The target is Stage 0 sporulation protein A homolog from Clostridiales bacterium.

Target sequence: MIQEICVIDDNGADLIVDIRKAFMEKQEKIKLTLKNTKQLEDVLDMIPNLIIINEDKLEINIYDMVKQIRNDDNNSITPIIVVSSNSSKRHAIDVMKEMVQYYIRRPFESEYVYYLIKNFLELLQINRRISPLTGLPRKCTNTSRNKKENIKKRKISECYI

Starting nanobody, numbered sequentially rather than by an antibody scheme: QVQLQESGGGLVQAGGSLRLSCAASGSTSGIYGMGWYRQAPGKQREFVAISFEGENYYAGSVKGRFTISRDNAKNTVYLQMNSLEPEDTAVYYCNVRAGGRQYWGQGTQVTVSA

Structure prediction before any mutation:
């Protein structure tokens, strides 16, 4: 299963390498793309399955970053995980109030981050099988549908439990 | 313990090229990442590039101009730096990740004159 994860990091490669290593230790492949704050439009154009942001030395404050992501129509609900060396519980709460799904404080253990990301990805797959229109499982998504021929009526009628 | 030896730095005119090398020795069986950072005077050390399991990651400022490569048999990482600009002037540090630790070289000076 290939899911696209984008890591936004202005402080270097530590976070993306730590994530790659955690998955390598479980003998699982993961597709990760590294971007910085100046490449935010590229991130939004990717429409990734998950965005992971390193708050450490981020060029803009985390609230402005999350606001820009949420204001993009295609990423208004894209899951966001923030990783930070900031140990303030108040700060972590404030960040999570901005539709950030999880706040990970450094230092962290590889296995913890592996299962956190894996569980998020697994949950995302389950949610993608439920139609936003009816809440029914999207049977047609199990086999991939050609969306260029979807009309409004056909799209609704083809996604049943 | 991993020991690192950088080489290939020097003085070059803008638009020129340099190739940096970093050889790792010692306890090298656990190396999973090799890369480069740089530090200009008065600035914080910044990421340049890293090679991990056949995937290469680049800082945005060097993507398209710099190419990282690795010779795993020799435990050596290379940085081909093309189209150098004065803003690339810095001490370049080799970074090796092994056994959950990071190891740093002594640094090699790269100076790009206008």
């Amino acid at each position: 299963m290939i899911q696209e994860i984008c890591v936004i990091d202005d402080n270097g490669a530590d976070l993306i390498v730590d994530i790659r290593k955690a998955f390598m230790e479980k003998q699982e492949k993961i597709k990760l793309t590294l971007k910085n704050t100046k490449q935010l439009e590229d991130v939004l154009d990717m429409i990734p399955n998950l965005i992971i942001i390193n708050e450490d030395k981020l060029e803009i404050n985390i609230y402005d970053m999350v606001k820009q992501i949420r204001n993009d129509d295609n990423n208004s609900i894209t899951p966001i995980i923030v990783v930070s060396s900031n140990s303030s519980k108040r700060h972590a709460i404030d960040v999570m109030k901005e539709m950030v799904q999880y706040y990970i404080r450094r230092p962290f253990e590889s296995e913890y981050v592996y299962y956190l990301i894996k569980n998020f990805l697994e949950l995302l797959q389950i949610n993608r099988r439920i139609s936003p229109l009816t809440g029914l499982p999207r049977k047609c998504t199990n086999t991939s549908r050609n969306k260029k021929e979807n009309i409004k009526k056909r799209k609704i009628s083809e996604c049943y439990i | 313990q991993v020991q690192l030896q950088e080489s290939g730095g020097g003085l070059v005119q803008a638009g020129g090229s340099l190739r940096l090398s970093c050889a790792a020795s010692g306890s090298t069986s656990g190396i999973y990442g090799m890369g480069w950072y740089r530090q200009a005077p008065g600035k914080q050390r910044e990421f340049v590039a890293i090679s991990f399991e056949g995937e290469n990651y680049y800082a945005g400022s060097v993507k398209g101009r710099f190419t990282i490569s690795r010779d795993n048999a020799k435990n050596t990482v290379y940085l081909q730096m093309n189209s150098l600009e004065p803003e690339d002037t810095a001490v370049y540090y080799c970074n090796v990740r092994a056994g959950g630790r990071q190891y740093w070289g002594q640094g090699t000076q790269v100076t790009v004159s206008a």

All structures and binding effects described here are computed predictions, not experimental measurements.

## Mutant 1

With F52Y, E53M and Y57V, the modelled complex seems far more loosely bound. In the starting design, our first incumbent, these CDR2 residues all touch the target: Phe52 lies against Val17, Arg20, Lys21 and Met24 of a target helix, Glu53 meets target Met24, and Tyr57 contacts target Ile16 and Leu34 while hydrogen-bonding to Arg20. The mutant has no reliable pose, and no single change can be blamed.

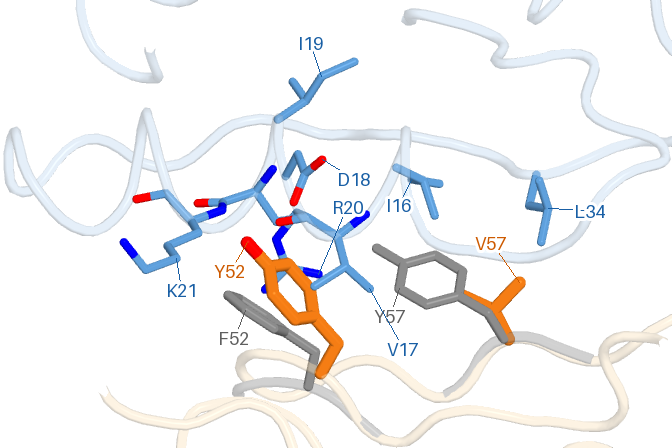
F52Y and Y57V overlaid on the incumbent's pose near target Ile16, Val17, Arg20 and Leu34, with old side chains gray, new ones orange and target residues blue. Here and below, any dashes link polar atoms that lie close in one sampled model; the text follows the consensus of the predictions, so the two can differ.

## Mutant 2

The predicted binding outlook for G100R is negative. Gly100, in the binder's CDR3, has no steady target contact, and the mutant cannot be placed with confidence, so contacts do not explain the decline.

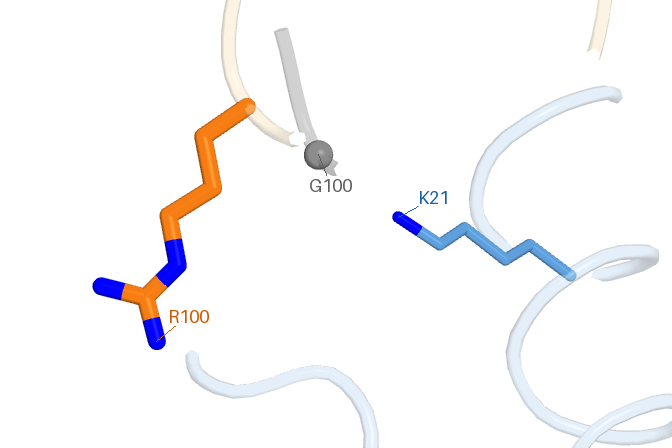
G100R beside target Lys21.

## Mutant 3

After R97G, the interface is predicted to be much less stable. Binder Arg97, in CDR3, forms a salt bridge with target Asp14 and packs against both Asp14 and Val17. The mutant's pose is uncertain, but glycine offers neither charge nor a side chain to pack, which probably accounts for the loss.

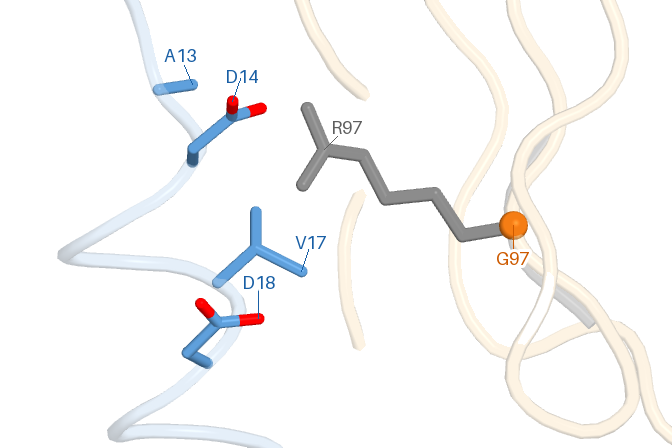
R97G overlaid on the incumbent's pose near target Asp14 and Val17.

## Mutant 4

Together, F52D, Y57F and Y58K are expected to weaken binding. In the binder, a charge replaces the ring at 52, residue 57 loses the hydroxyl suited to bonding with target Arg20, and lysine replaces a CDR2 tyrosine that only grazes target Leu34. No dependable pose emerges, and the effects cannot be separated.

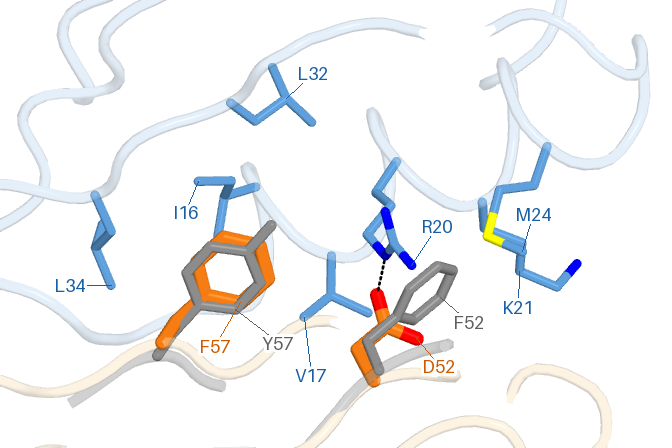
Y57F and F52D with target Ile16, Val17, Arg20 and Leu34.

## Mutant 5

The call for F52R, Y57A and Q102R is that predicted binding is sharply down. The binder gives up two aromatic packing residues and CDR3 Gln102, which hydrogen-bonds to target Asp14. Target Arg20 and Lys21 may repel an arginine at 52, but with three changes and no trustworthy pose, that is conjecture.

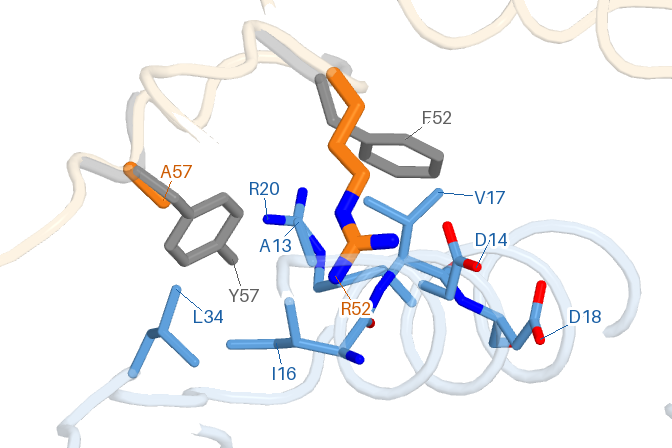
F52R and Y57A overlaid on the incumbent's pose near target Val17, Arg20 and Leu34.

## Mutant 6

F52W on the binder puts computed binding far below the incumbent's. Phe52 fits against the target helix, whereas the tryptophan mutant finds no convincing pose. Both side chains are aromatic, so the likely difficulty is the larger ring system.

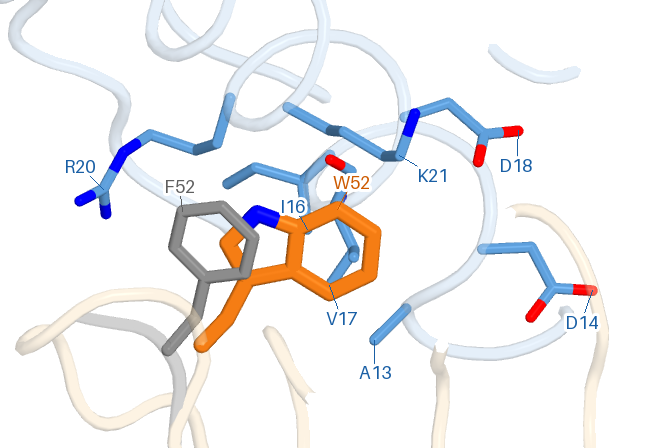
F52W overlaid on the incumbent's pose near target Val17, Arg20 and Lys21.

## Mutant 7

With E53D, the modelled complex seems much more tightly bound. Binder Glu53 rests against target Met24, while Asp53 forms a salt bridge with target Arg20. Shortening the side chain by one methylene apparently puts the same charge where it can pair. Although binder Arg97 loses its packing against target Asp14, this mutant becomes the incumbent.

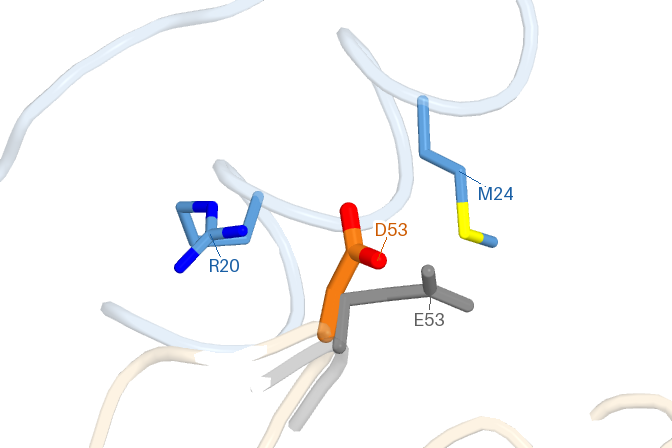
E53D with target Arg20 and Met24.

## Mutant 8

For I50G, the predicted binding outlook is strongly negative. Binder Ile50, in CDR2, makes a hydrophobic contact with target Val17. The mutant has no reliable pose, but removing the side chain plausibly leaves a cavity and loosens the backbone.

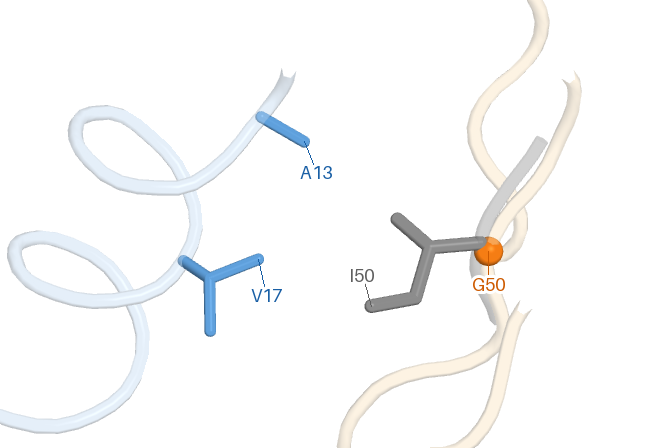
I50G with target Ala13 and Val17.

## Mutant 9

The modelled interface after D53T is far less stable. Binder residue 53 trades its salt bridge with target Arg20 for packing against Met24. Binder Glu55 picks up a bridge to that arginine, but apparently cannot compensate, suggesting that the position of the acid matters.

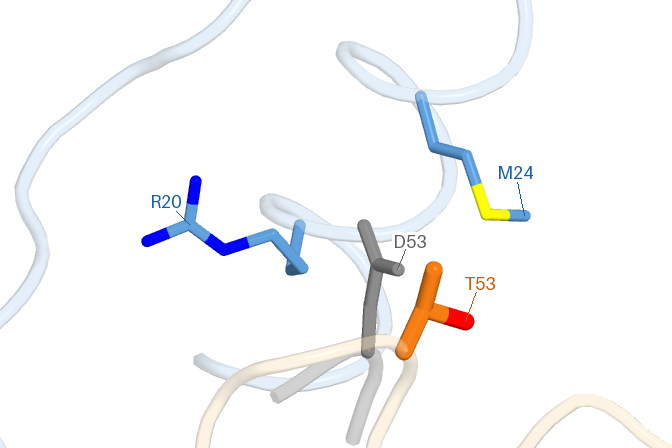
D53T with target Arg20 and Met24.

## Mutant 10

G99N is expected to leave binding about as it is. Neither glycine nor asparagine at this CDR3 position holds a steady target contact here, consistent with the neutral result. The change is not kept.

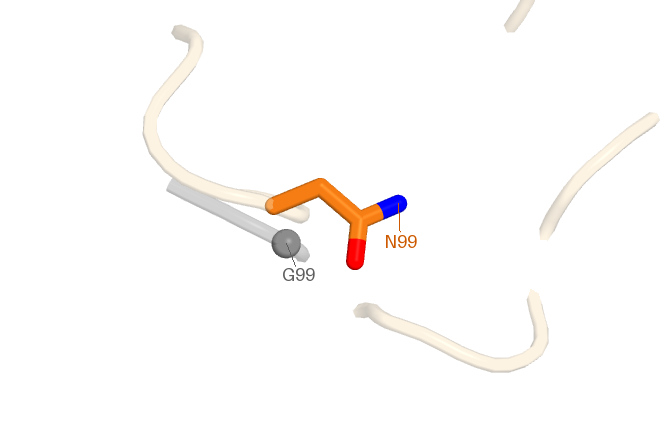
G99N, with no target residue close enough to draw.

## Mutant 11

For E55M, the call is a steep fall in predicted binding. Binder Glu55, in CDR2, lies against target Arg20, which methionine scarcely reaches. Binder Tyr57 also loses its hydrogen bond to Arg20, though Asp53 gains contact with target Met24. Removing a negative charge beside the arginine is a likely cause.

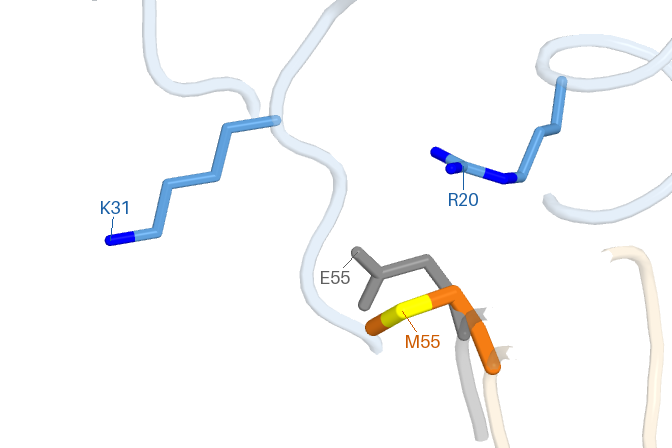
E55M with target Arg20 and Lys31.

## Mutant 12

E55D on the binder raises computed binding above the incumbent's. Asp55 keeps the packing against target Arg20 and adds a salt bridge, so the shorter acid again seems better placed. The new incumbent carries E53D and E55D.

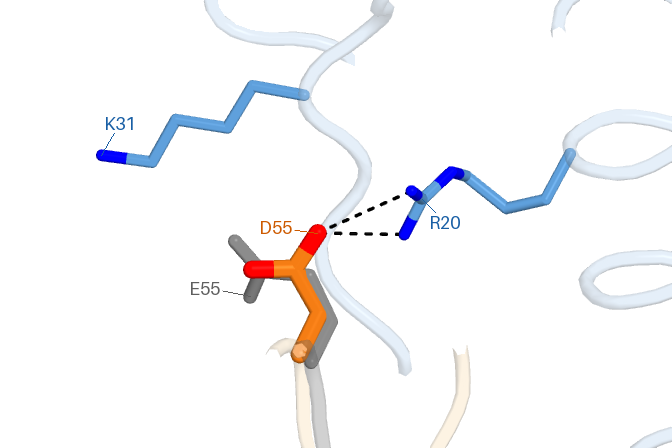
E55D with target Arg20 and Lys31.

## Mutant 13

With F52W, D53E and Y58F, the complex is predicted to be much more loosely bound. Its pose is uncertain, but earlier mutants suggest two causes: tryptophan at 52 is harmful alone, and D53E reverses the change that gave binder residue 53 its bridge to target Arg20.

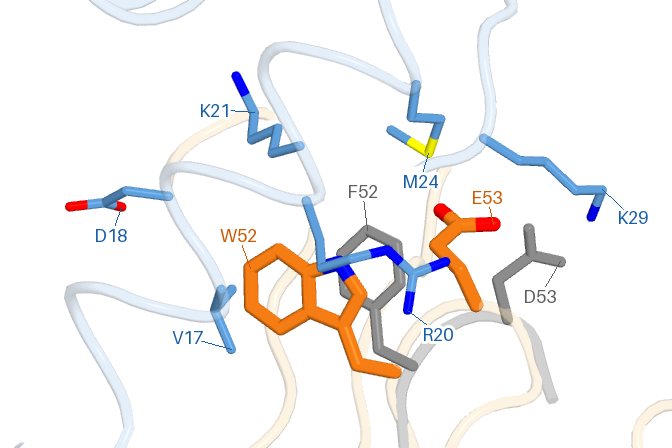
F52W and D53E overlaid on the incumbent's pose near target Val17, Arg20, Lys21 and Met24.

## Mutant 14

The computed binding outlook for Y32D, I50L and R97S is strongly negative. In the incumbent, CDR1 Tyr32 leans on target Lys21 and Met24, Ile50 and Arg97 touch target Val17, and Arg97 pairs with target Asp14. Lost packing and charge pairing may both contribute, though the mutant gives no dependable pose.

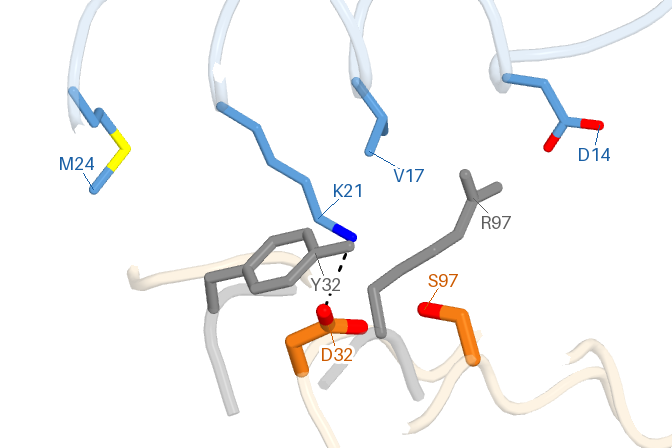
Y32D and R97S with target Asp14, Val17, Lys21 and Met24.

## Mutant 15

After Y58F, the modelled interface is about as stable as before. Either ring only brushes target Leu34, so the hydroxyl appears dispensable. Binder Tyr32 gains a contact with target Val17 without clear benefit, and the incumbent stays.

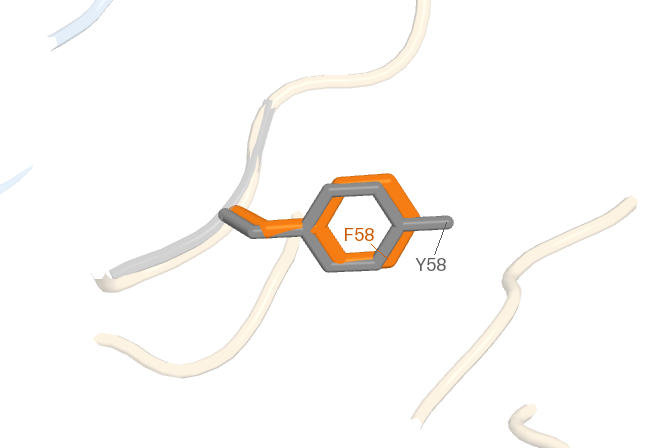
Y58F, with no target residue near enough to show.

## Mutant 16

F52V, G100T and Q102R together are expected to improve binding. Binder Val52 retains contact with target Val17 and Arg20 but gives up Lys21 and Met24. Binder Arg102 replaces a hydrogen bond to target Asp14 with a salt bridge, while residue 100 goes from grazing target Lys21 to no steady contact.

Nearby, binder Asp53 gains a backbone hydrogen bond to target Arg20 and packing against Arg20 and Met24, while binder Tyr57 loses its bond to Arg20. The smaller valine may let CDR2 settle closer, and the new charge pair may help, but no change is tested alone. All three pass into the new incumbent.

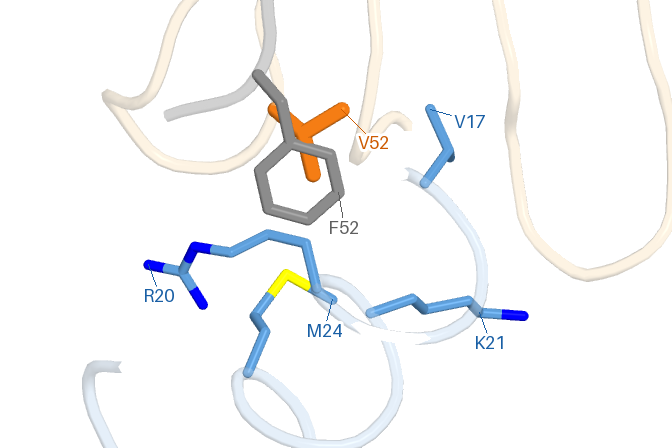
F52V with target Val17, Arg20, Lys21 and Met24.

## Mutant 17

The call for Y32N is that predicted binding is far down. Binder Tyr32 packs against target Lys21 and Met24, whereas asparagine only skims Val17 and Lys21. Binder Asp53 also loses its salt bridge, backbone hydrogen bond and packing with target Arg20, suggesting that the ring helps seat CDR2. A new bridge from binder Arg97 to target Asp18 does not rescue the mutant.

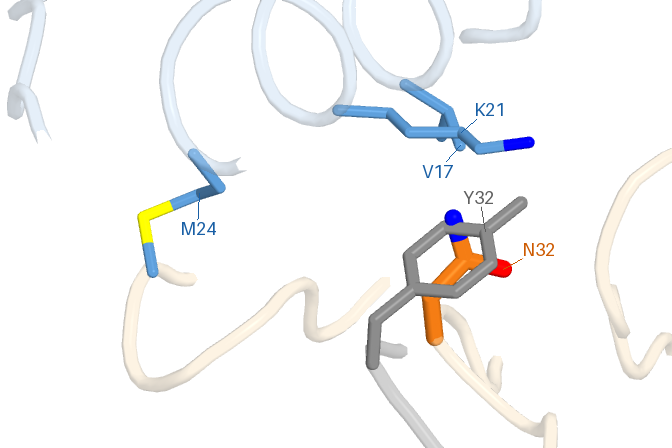
Y32N with target Val17, Lys21 and Met24.

## What the target wants

The best design carries F52V, E53D, E55D, G100T and Q102R. It is predicted to bind far better than the starting design, with a confidently modelled interface.

Final sequence: QVQLQESGGGLVQAGGSLRLSCAASGSTSGIYGMGWYRQAPGKQREFVAISVDGDNYYAGSVKGRFTISRDNAKNTVYLQMNSLEPEDTAVYYCNVRAGTRRYWGQGTQVTVSA

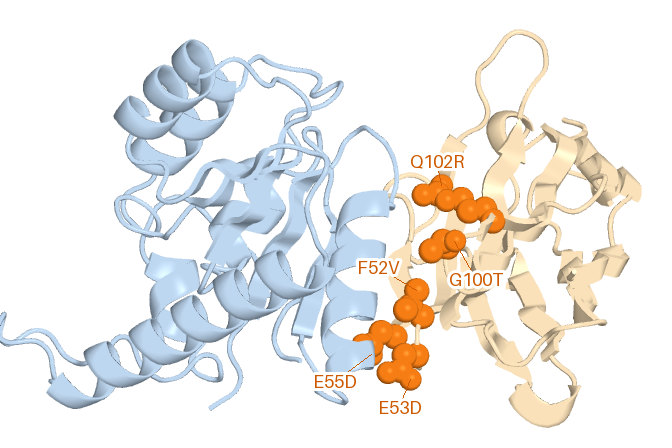
The final complex, with the target pale blue, the binder pale orange and side chains that differ from the start as orange spheres.

The predictions favor charge pairing at two target residues. Arg20 is best met by aspartates at binder positions 53 and 55, each preferred to glutamate. Asp14 pairs with binder Arg97 and Arg102, although only Arg97 is tested separately.

They also favor hydrophobic packing around these pairs: binder Tyr32 against target Lys21 and Met24, and binder Ile50, with valine or phenylalanine at 52, against target Val17. Binder Tyr57 and the untested framework residue Phe47 cover the patch around target Leu34.

The changes to avoid, on these predictions, are tryptophan at binder position 52, neutral replacements for the acids at 53 and 55, and small residues in place of Tyr32, Ile50 or Arg97. Arginine at 100 is also disfavored, while Y58F and G99N make little difference.